Biochemist: The target is a DUF4411 family protein from the Terrabacteria group.

Its sequence is: MEPRFLIDTNCVVTPYNDYYCPRYALSNPFWERMRQLVKSGEVGILTLVRDEIVRGAQEGDWLAEWVQSVADEVINPKQNSEIVDNYGEIMRYIANPINVFSRNAQQSWMRDGAADPWLVASTREYNAVIITFEKCVRRVPNQLAAGAKIPNIAHEYGVSCISLFDFMEKKNF

The starting minibinder is: MEPETFRRIKRFIREIVQDYKEAYAPQGLTPEIIQENIEDAKWIATVIHGPLGGDDEAEKQELFDIIEEEQYK

Computed backbone of the complex, before any changes:
């Protein structure tokens, strides 16, 4: 079953560090509900997002173990040729000088292991929604863009975004 | 890498070089612009090749050769 939502890295890492730290028993419903949504296929975790979540993790890290508990459901977008084509179109868009992206924005999106372009590319293919805390950055025509944010690029490809908190309300966390 | 994936990368790279040429055509493609376009396209080819599963230097060199061919067409 194709996912209805794809989650960005910070919508897992920030709850782990700040909102729903696992040392509090009151956090357990959040992590179990999210795990159920991933196991059912409603929420997708891309391999690039998993890798960002576990980067630098020590042996026995709670979040790394949580992600391992859904390892069979993690999605490798590089195995889908339509997603790879979408990825190439996004890279072309960001590379094109007429769009005036800074080198920092290009490097952020084009670096090896960057999940953001794969989130947009995959979400477009699945007709899904991206779960992200990011907000659109106001762009002034013909000015150098300081950065590219997921909602800004997603809009160019007809892809919708939802905040984690609105998503939680929608799914009755 | 998978041959179909490499064909897609080559297509992306040709399109990117064409976009560069079109973006700078109003000012004219001076030798300096041509060299900058080549350097930028080679950087793009490098950063796309790895994430799509590439670890072959011969493939990367082929992309570089394509970039130079396309820039001078």
């Amino acid at each position: 079953m194709e996912p209805r939502f794809l989650i960005d890295t910070n919508c897992v890492v920030t709850p782990y560090n700040d909102y729903y730290c696992p040392r509090y028993a009151l956090s357990n419903p959040f992590w179990e509900r999210m795990r159920q949504l991933v196991k059912s296929g409603e929420v997708g975790i891309l391999t690039l997002v998993r890798d960002e979540i576990v980067r630098g993790a020590q042996e026995g890290d709670w979040l790394a173990e949580w992600v391992q508990s859904v390892a069979d459901e993690v999605i490798n977008p590089k195995q889908n040729s339509e997603i790879v084509d979408n990825y190439g179109e996004i890279m072309r868009y960001i590379a094109n000088p007429i769009n005036v992206f800074s080198r920092n924005a290009q490097q952020s999106w084009m670096r090896d292991g960057a999940a953001d372009p794969w989130l947009v590319a995959s979400t477009r293919e699945y007709n899904a929604v991206i779960i992200t805390f990011e907000k659109c950055v106001r762009r002034v025509p013909n000015q150098l863009a300081a950065g590219a944010k997921i909602p800004n690029i997603a809009h160019e490809y007809g892809v919708s975004c939802i905040s984690l908190f609105d998503f939680m309300e929608k799914k009755n966390f | 890498m998978e041959p179909e994936t490499f064909r897609r990368i080559k297509r992306f790279i040709r399109e990117i070089v064409q976009d560069y040429k079109e973006a700078y055509a109003p000012q004219g493609l001076t030798p300096e612009i041509i060299q900058e376009n080549i350097e930028d396209a080679k950087w793009i080819a490098t950063v796309i090749h790895g994430p799509l599963g590439g670890d072959d230097e011969a493939e990367k060199q082929e992309l570089f050769d394509i970039i130079e061919e396309e820039q001078y067409k």

Structural biologist: Every structure and binding outcome we discuss comes from computation rather than measurement.

Biochemist: The first trial changes V to L at binder position 47. Might this variant be expected to bind the target more poorly?

Structural biologist: No, it should bind better, and it becomes the running best. Both side chains reach from the binder's second helix to the target's M110, though binder W43 now loses its contact with that methionine. The longer leucine may fit against M110 more snugly.

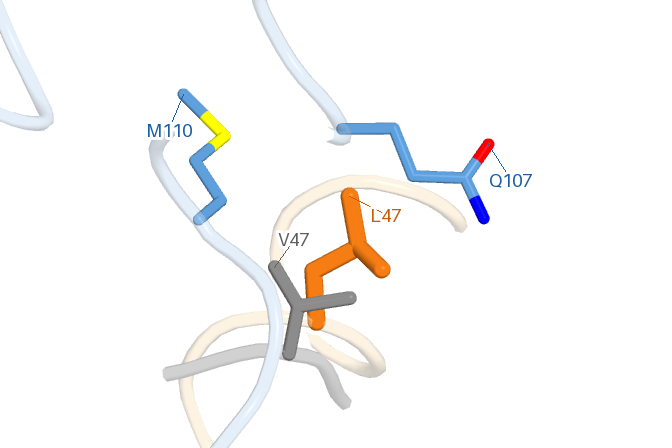
V to L at position 47, with the old side chain gray, the new one orange, and target residues Q107 and M110 blue. In every panel, a dashed line is a polar contact in that particular model; the text follows the consensus of the predictions, so the two can differ.

Biochemist: Building on that, is A to I at position 23 predicted to let the binder engage more strongly?

Structural biologist: No, less strongly, so alanine stays. In the first helix, it rests against the target's P97. Isoleucine also reaches target I98, but binder D19 loses contact with target N96. The branched bulk may disturb the neighboring fit.

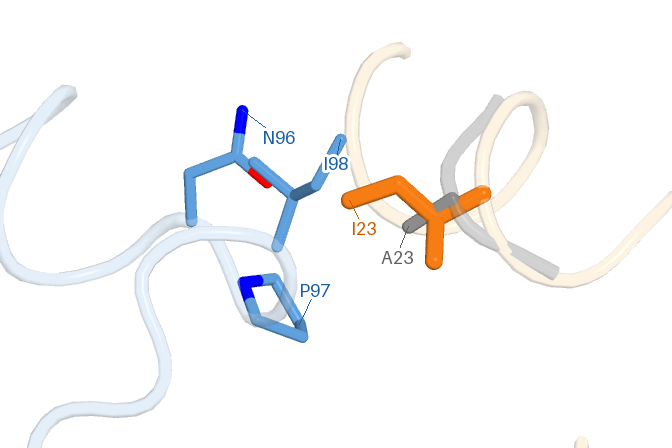
A to I at position 23, with target N96, P97 and I98.

Biochemist: Is the variant with D to S at position 19 going to bind worse?

Structural biologist: Yes, far worse by prediction, so aspartate stays. This first-helix residue lies against the target's R92 and N96 and forms a salt bridge with the arginine. Serine only grazes them, and is perhaps too small to fill the site.

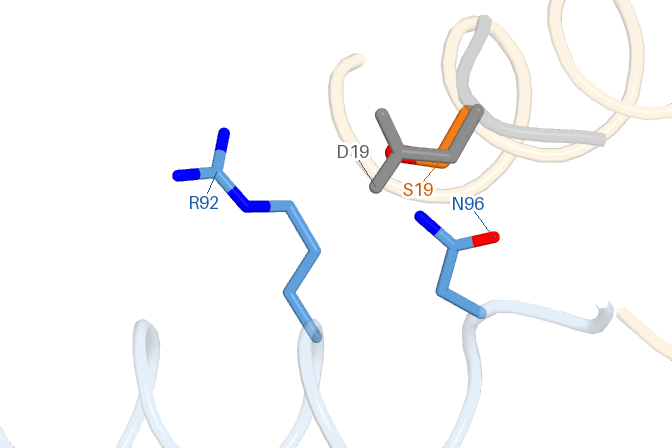
D to S at position 19, with target R92 and N96.

Biochemist: Explain what R to K at position 8 does to binding.

Structural biologist: It enhances predicted binding and joins the running best. Arginine, in the first helix, forms a salt bridge with the target's D85. Lysine keeps that bridge, packs against D85, and hydrogen-bonds to the side chain and backbone of target S81. Its compact charged tip seems better suited to this polar patch.

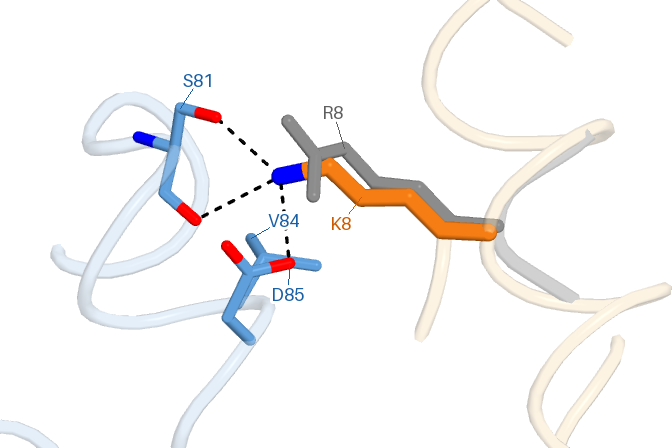
R to K at position 8, with target S81, V84 and D85.

Biochemist: What is your verdict on F to W at position 12: a help, a hindrance, or neither?

Structural biologist: A predicted help, and it is carried forward. Phenylalanine, in the first helix, sits over the target's G88. Tryptophan also covers target V84 and Y87. Glycine leaves an open patch on a helix, which the broader ring probably fills more fully.

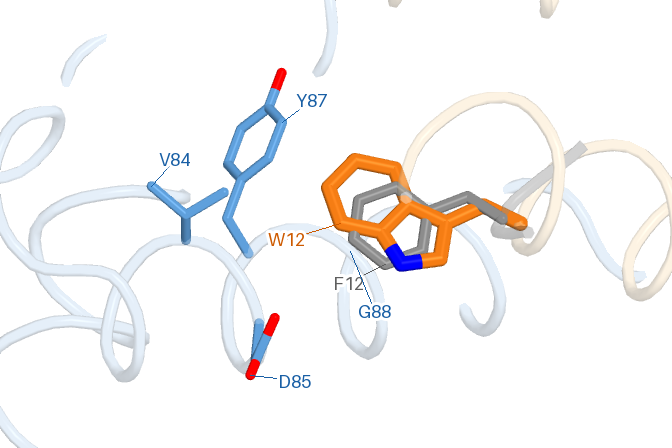
F to W at position 12, with target V84, Y87 and G88.

Biochemist: How would I to T at position 44 change engagement with the target?

Structural biologist: It weakens modelled engagement, so isoleucine stays. From the second helix, isoleucine touches the target's A95 and M110. Threonine keeps only M110, and binder W12 loses contact with target Y87. A smaller, more polar side chain appears to suit this nonpolar surface less well.

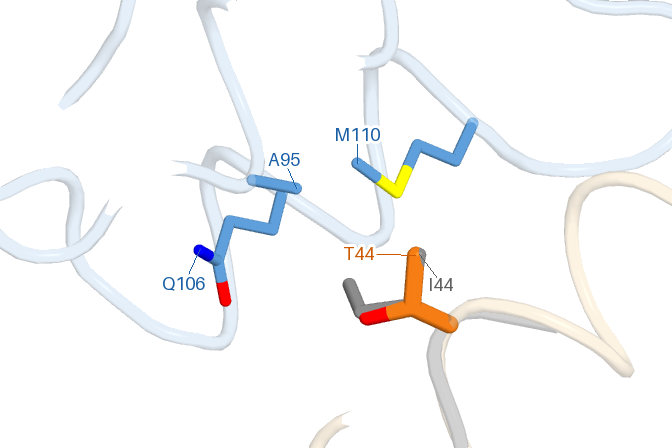
I to T at position 44, with target A95, Q106 and M110.

Biochemist: Might I to E at that position be expected to give poorer binding?

Structural biologist: Yes, far poorer binding is expected, and the running best stands. The variant cannot be placed reliably on the target, so its contacts are unknown. Burying a charge where isoleucine meets target A95 and M110 would plausibly be costly.

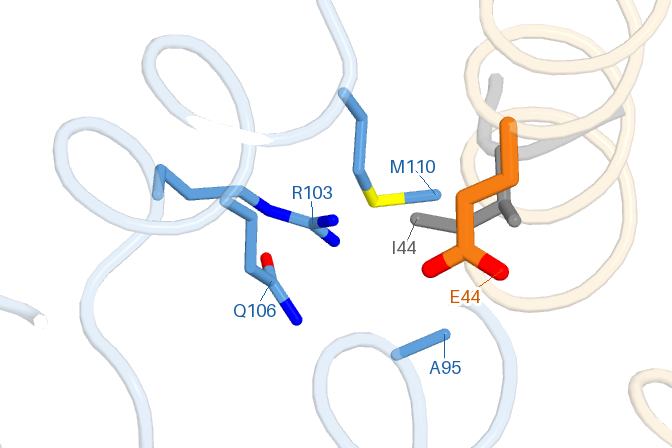
I to E at position 44, with target A95, R103, Q106 and M110.

Biochemist: Will E to S at position 15 let the binder engage more strongly?

Structural biologist: No, about as strongly in the prediction, so glutamate stays. In the first helix, it leans on the target's R92 and forms a salt bridge with it. Serine keeps the contact without the bridge, suggesting this charge pair adds little.

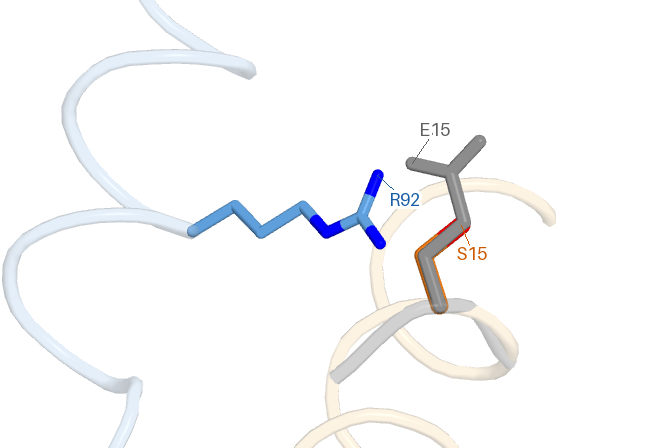
E to S at position 15, with target R92.

Biochemist: Is the variant with D to E at position 19 going to bind worse?

Structural biologist: Yes, predicted binding is far worse, and aspartate remains. Both acids form a salt bridge with target R92 and touch target N96, so the contacts don't explain the drop. Glutamate's extra length may be hard to accommodate.

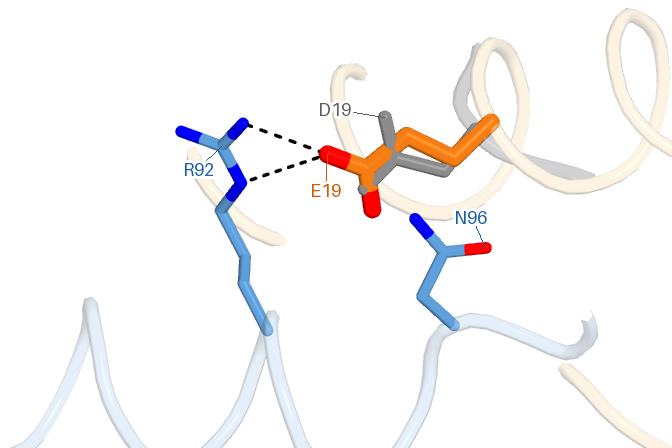
D to E at position 19, with target R92 and N96.

Biochemist: Explain what E to R at position 15 does to binding.

Structural biologist: It leaves computed binding about the same and is not kept. Arginine still lies against the target's R92, but neighboring positive charges replace the salt bridge. Tolerating that reversal suggests charge matters little here.

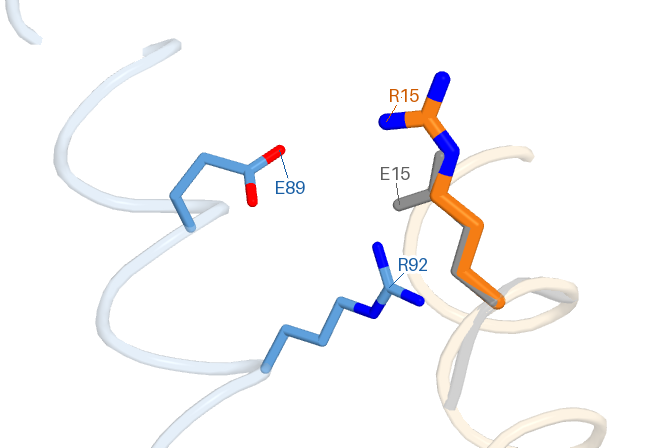
E to R at position 15, with target E89 and R92.

Biochemist: Is W to H at position 12 a help, a hindrance, or neither?

Structural biologist: A large predicted hindrance, so tryptophan stays. Histidine keeps target G88, touches E89, and hydrogen-bonds to the side chain and backbone of D85, but gives up V84 and Y87. Other binder residues shift too. K8 now touches target D85 without a salt bridge, while R11 gains one with it. Binder T5 meets target V84, and binder L52 leaves target Y87. The new polar contacts apparently cannot replace a broad, largely nonpolar ring.

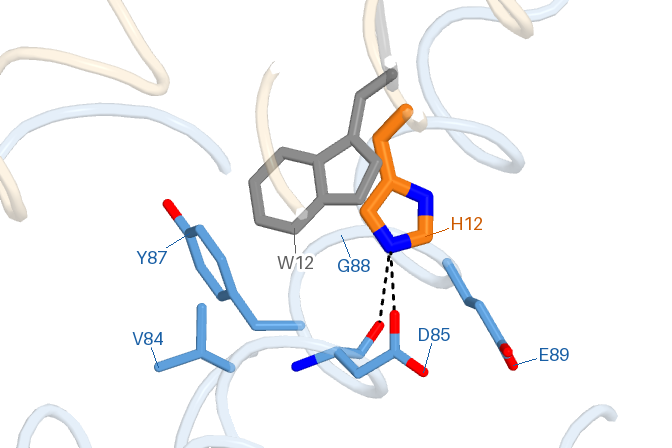
W to H at position 12, with target V84, D85, Y87, G88 and E89.

Biochemist: How would P to Y at position 51 change engagement?

Structural biologist: It greatly weakens predicted engagement and is set aside. Proline, in the second helix, touches the target's D112, and its backbone hydrogen-bonds to target K78. Tyrosine loses that bond, spreads across the target's L48, Y87, D112, G113 and W118, and hydrogen-bonds to the backbone of target A114. Despite the added contacts, its bulk may push the binder's backbone away from K78.

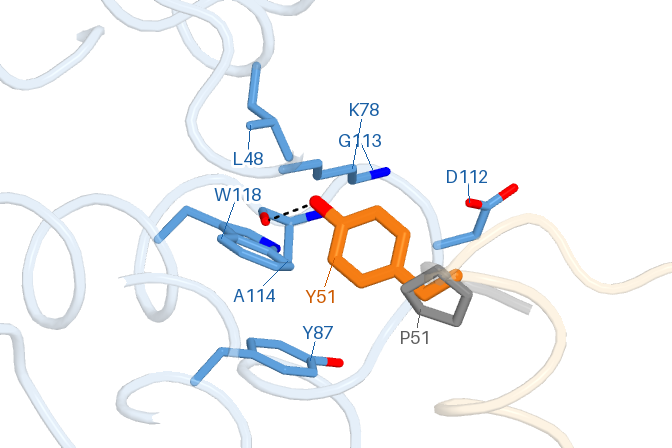
P to Y at position 51, with target L48, K78, Y87, D112, A114 and W118.

Biochemist: Might P to A at position 51 be expected to give poorer binding?

Structural biologist: No, better binding is expected, and alanine enters the running best. It preserves the backbone hydrogen bond to target K78 while dropping the contact with target D112. The contacts alone don't explain the gain; alanine may favor the helix while avoiding crowding.

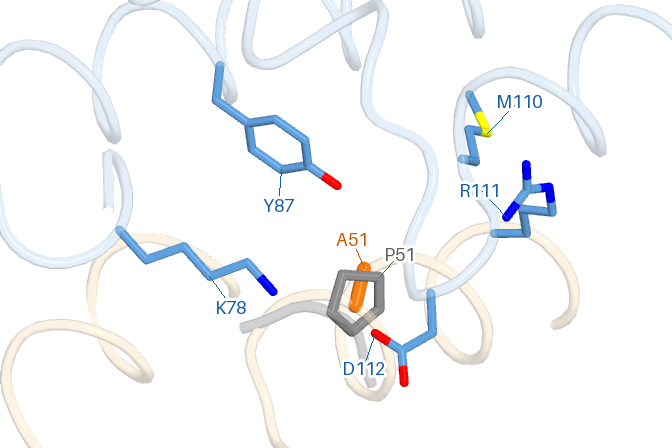
P to A at position 51, with target K78, Y87 and D112.

Biochemist: Will K to Q at position 42 let the binder engage more strongly?

Structural biologist: No, it should engage about as strongly, so lysine stays. Neither side chain at this second-helix position makes a consistent contact with the target, which probably explains the indifference.

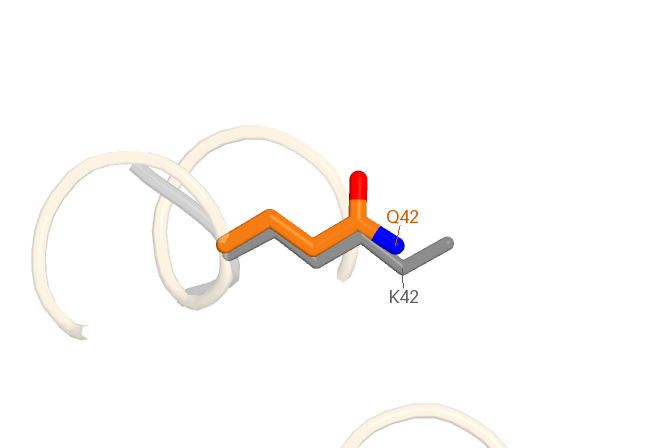
K to Q at position 42, with no target residue close enough to be drawn.

Biochemist: Is the variant with D to T at position 19 going to bind worse?

Structural biologist: No, about equally by prediction, and aspartate is retained. Threonine touches target N96 but loses both the packing and the salt bridge with target R92, which binder W12 now contacts. That may compensate, although the running best has also changed since the serine and glutamate trials. Together, these substitutions suggest that fit matters more here than charge alone.

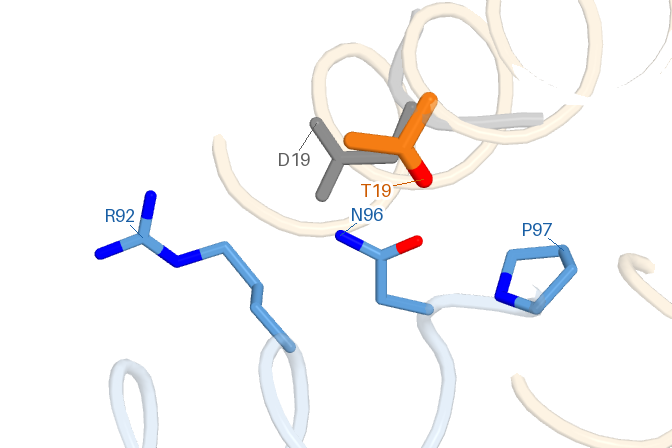
D to T at position 19, with target R92, N96 and P97.

Biochemist: Explain what E to Q at position 15 does to binding.

Structural biologist: It leaves predicted binding essentially unchanged, so glutamate stays. Glutamine rests against target R92 without the salt bridge. As with serine and arginine, that bridge appears dispensable.

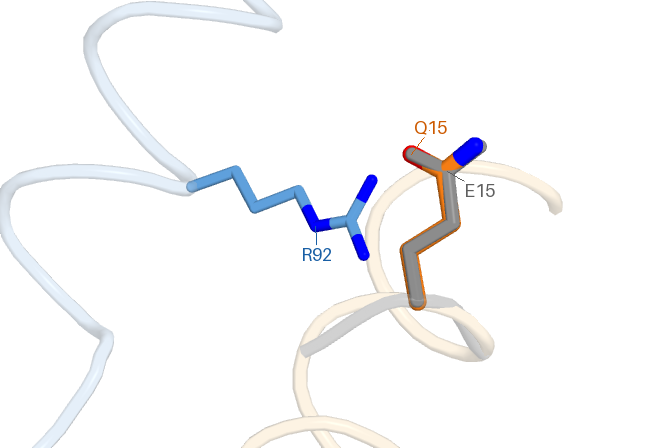
E to Q at position 15, with target R92.

Biochemist: Which design ranks highest overall?

Structural biologist: The one combining R to K at position 8, F to W at position 12, V to L at position 47 and P to A at position 51. It is predicted to bind far better than the start, and its interface is modelled with confidence.

Its sequence is: MEPETFRKIKRWIREIVQDYKEAYAPQGLTPEIIQENIEDAKWIATLIHGALGGDDEAEKQELFDIIEEEQYK

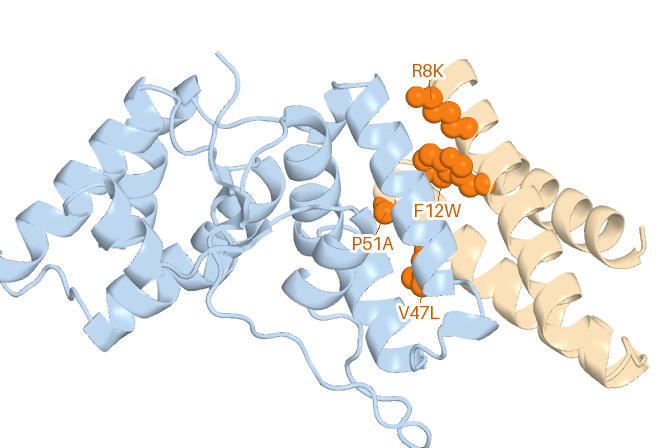
The whole final complex, with the target pale blue, the binder pale orange, and side chains that differ from the start as orange spheres.

Biochemist: What does this target want from a binder?

Structural biologist: On the binder's first helix, the predictions favor lysine at 8 for target S81 and D85, and tryptophan at 12 over target V84, Y87 and G88. They favor aspartate at 19 beside target R92 and N96, with threonine tolerated, and a small alanine at 23 against target P97.

On the second helix, they favor nonpolar isoleucine at 44 and leucine at 47 around target M110, and alanine at 51 with its backbone bonded to target K78. Binder D40 also pairs with target R103, and binder L52 meets target Y87 and W118, though no trial varies them. Positions 15 and 42 tolerate the substitutions tried.

The predictions disfavor histidine at 12, serine or glutamate at 19, polar or acidic side chains at 44, and bulk at 23 or 51, even when that bulk touches more of the target.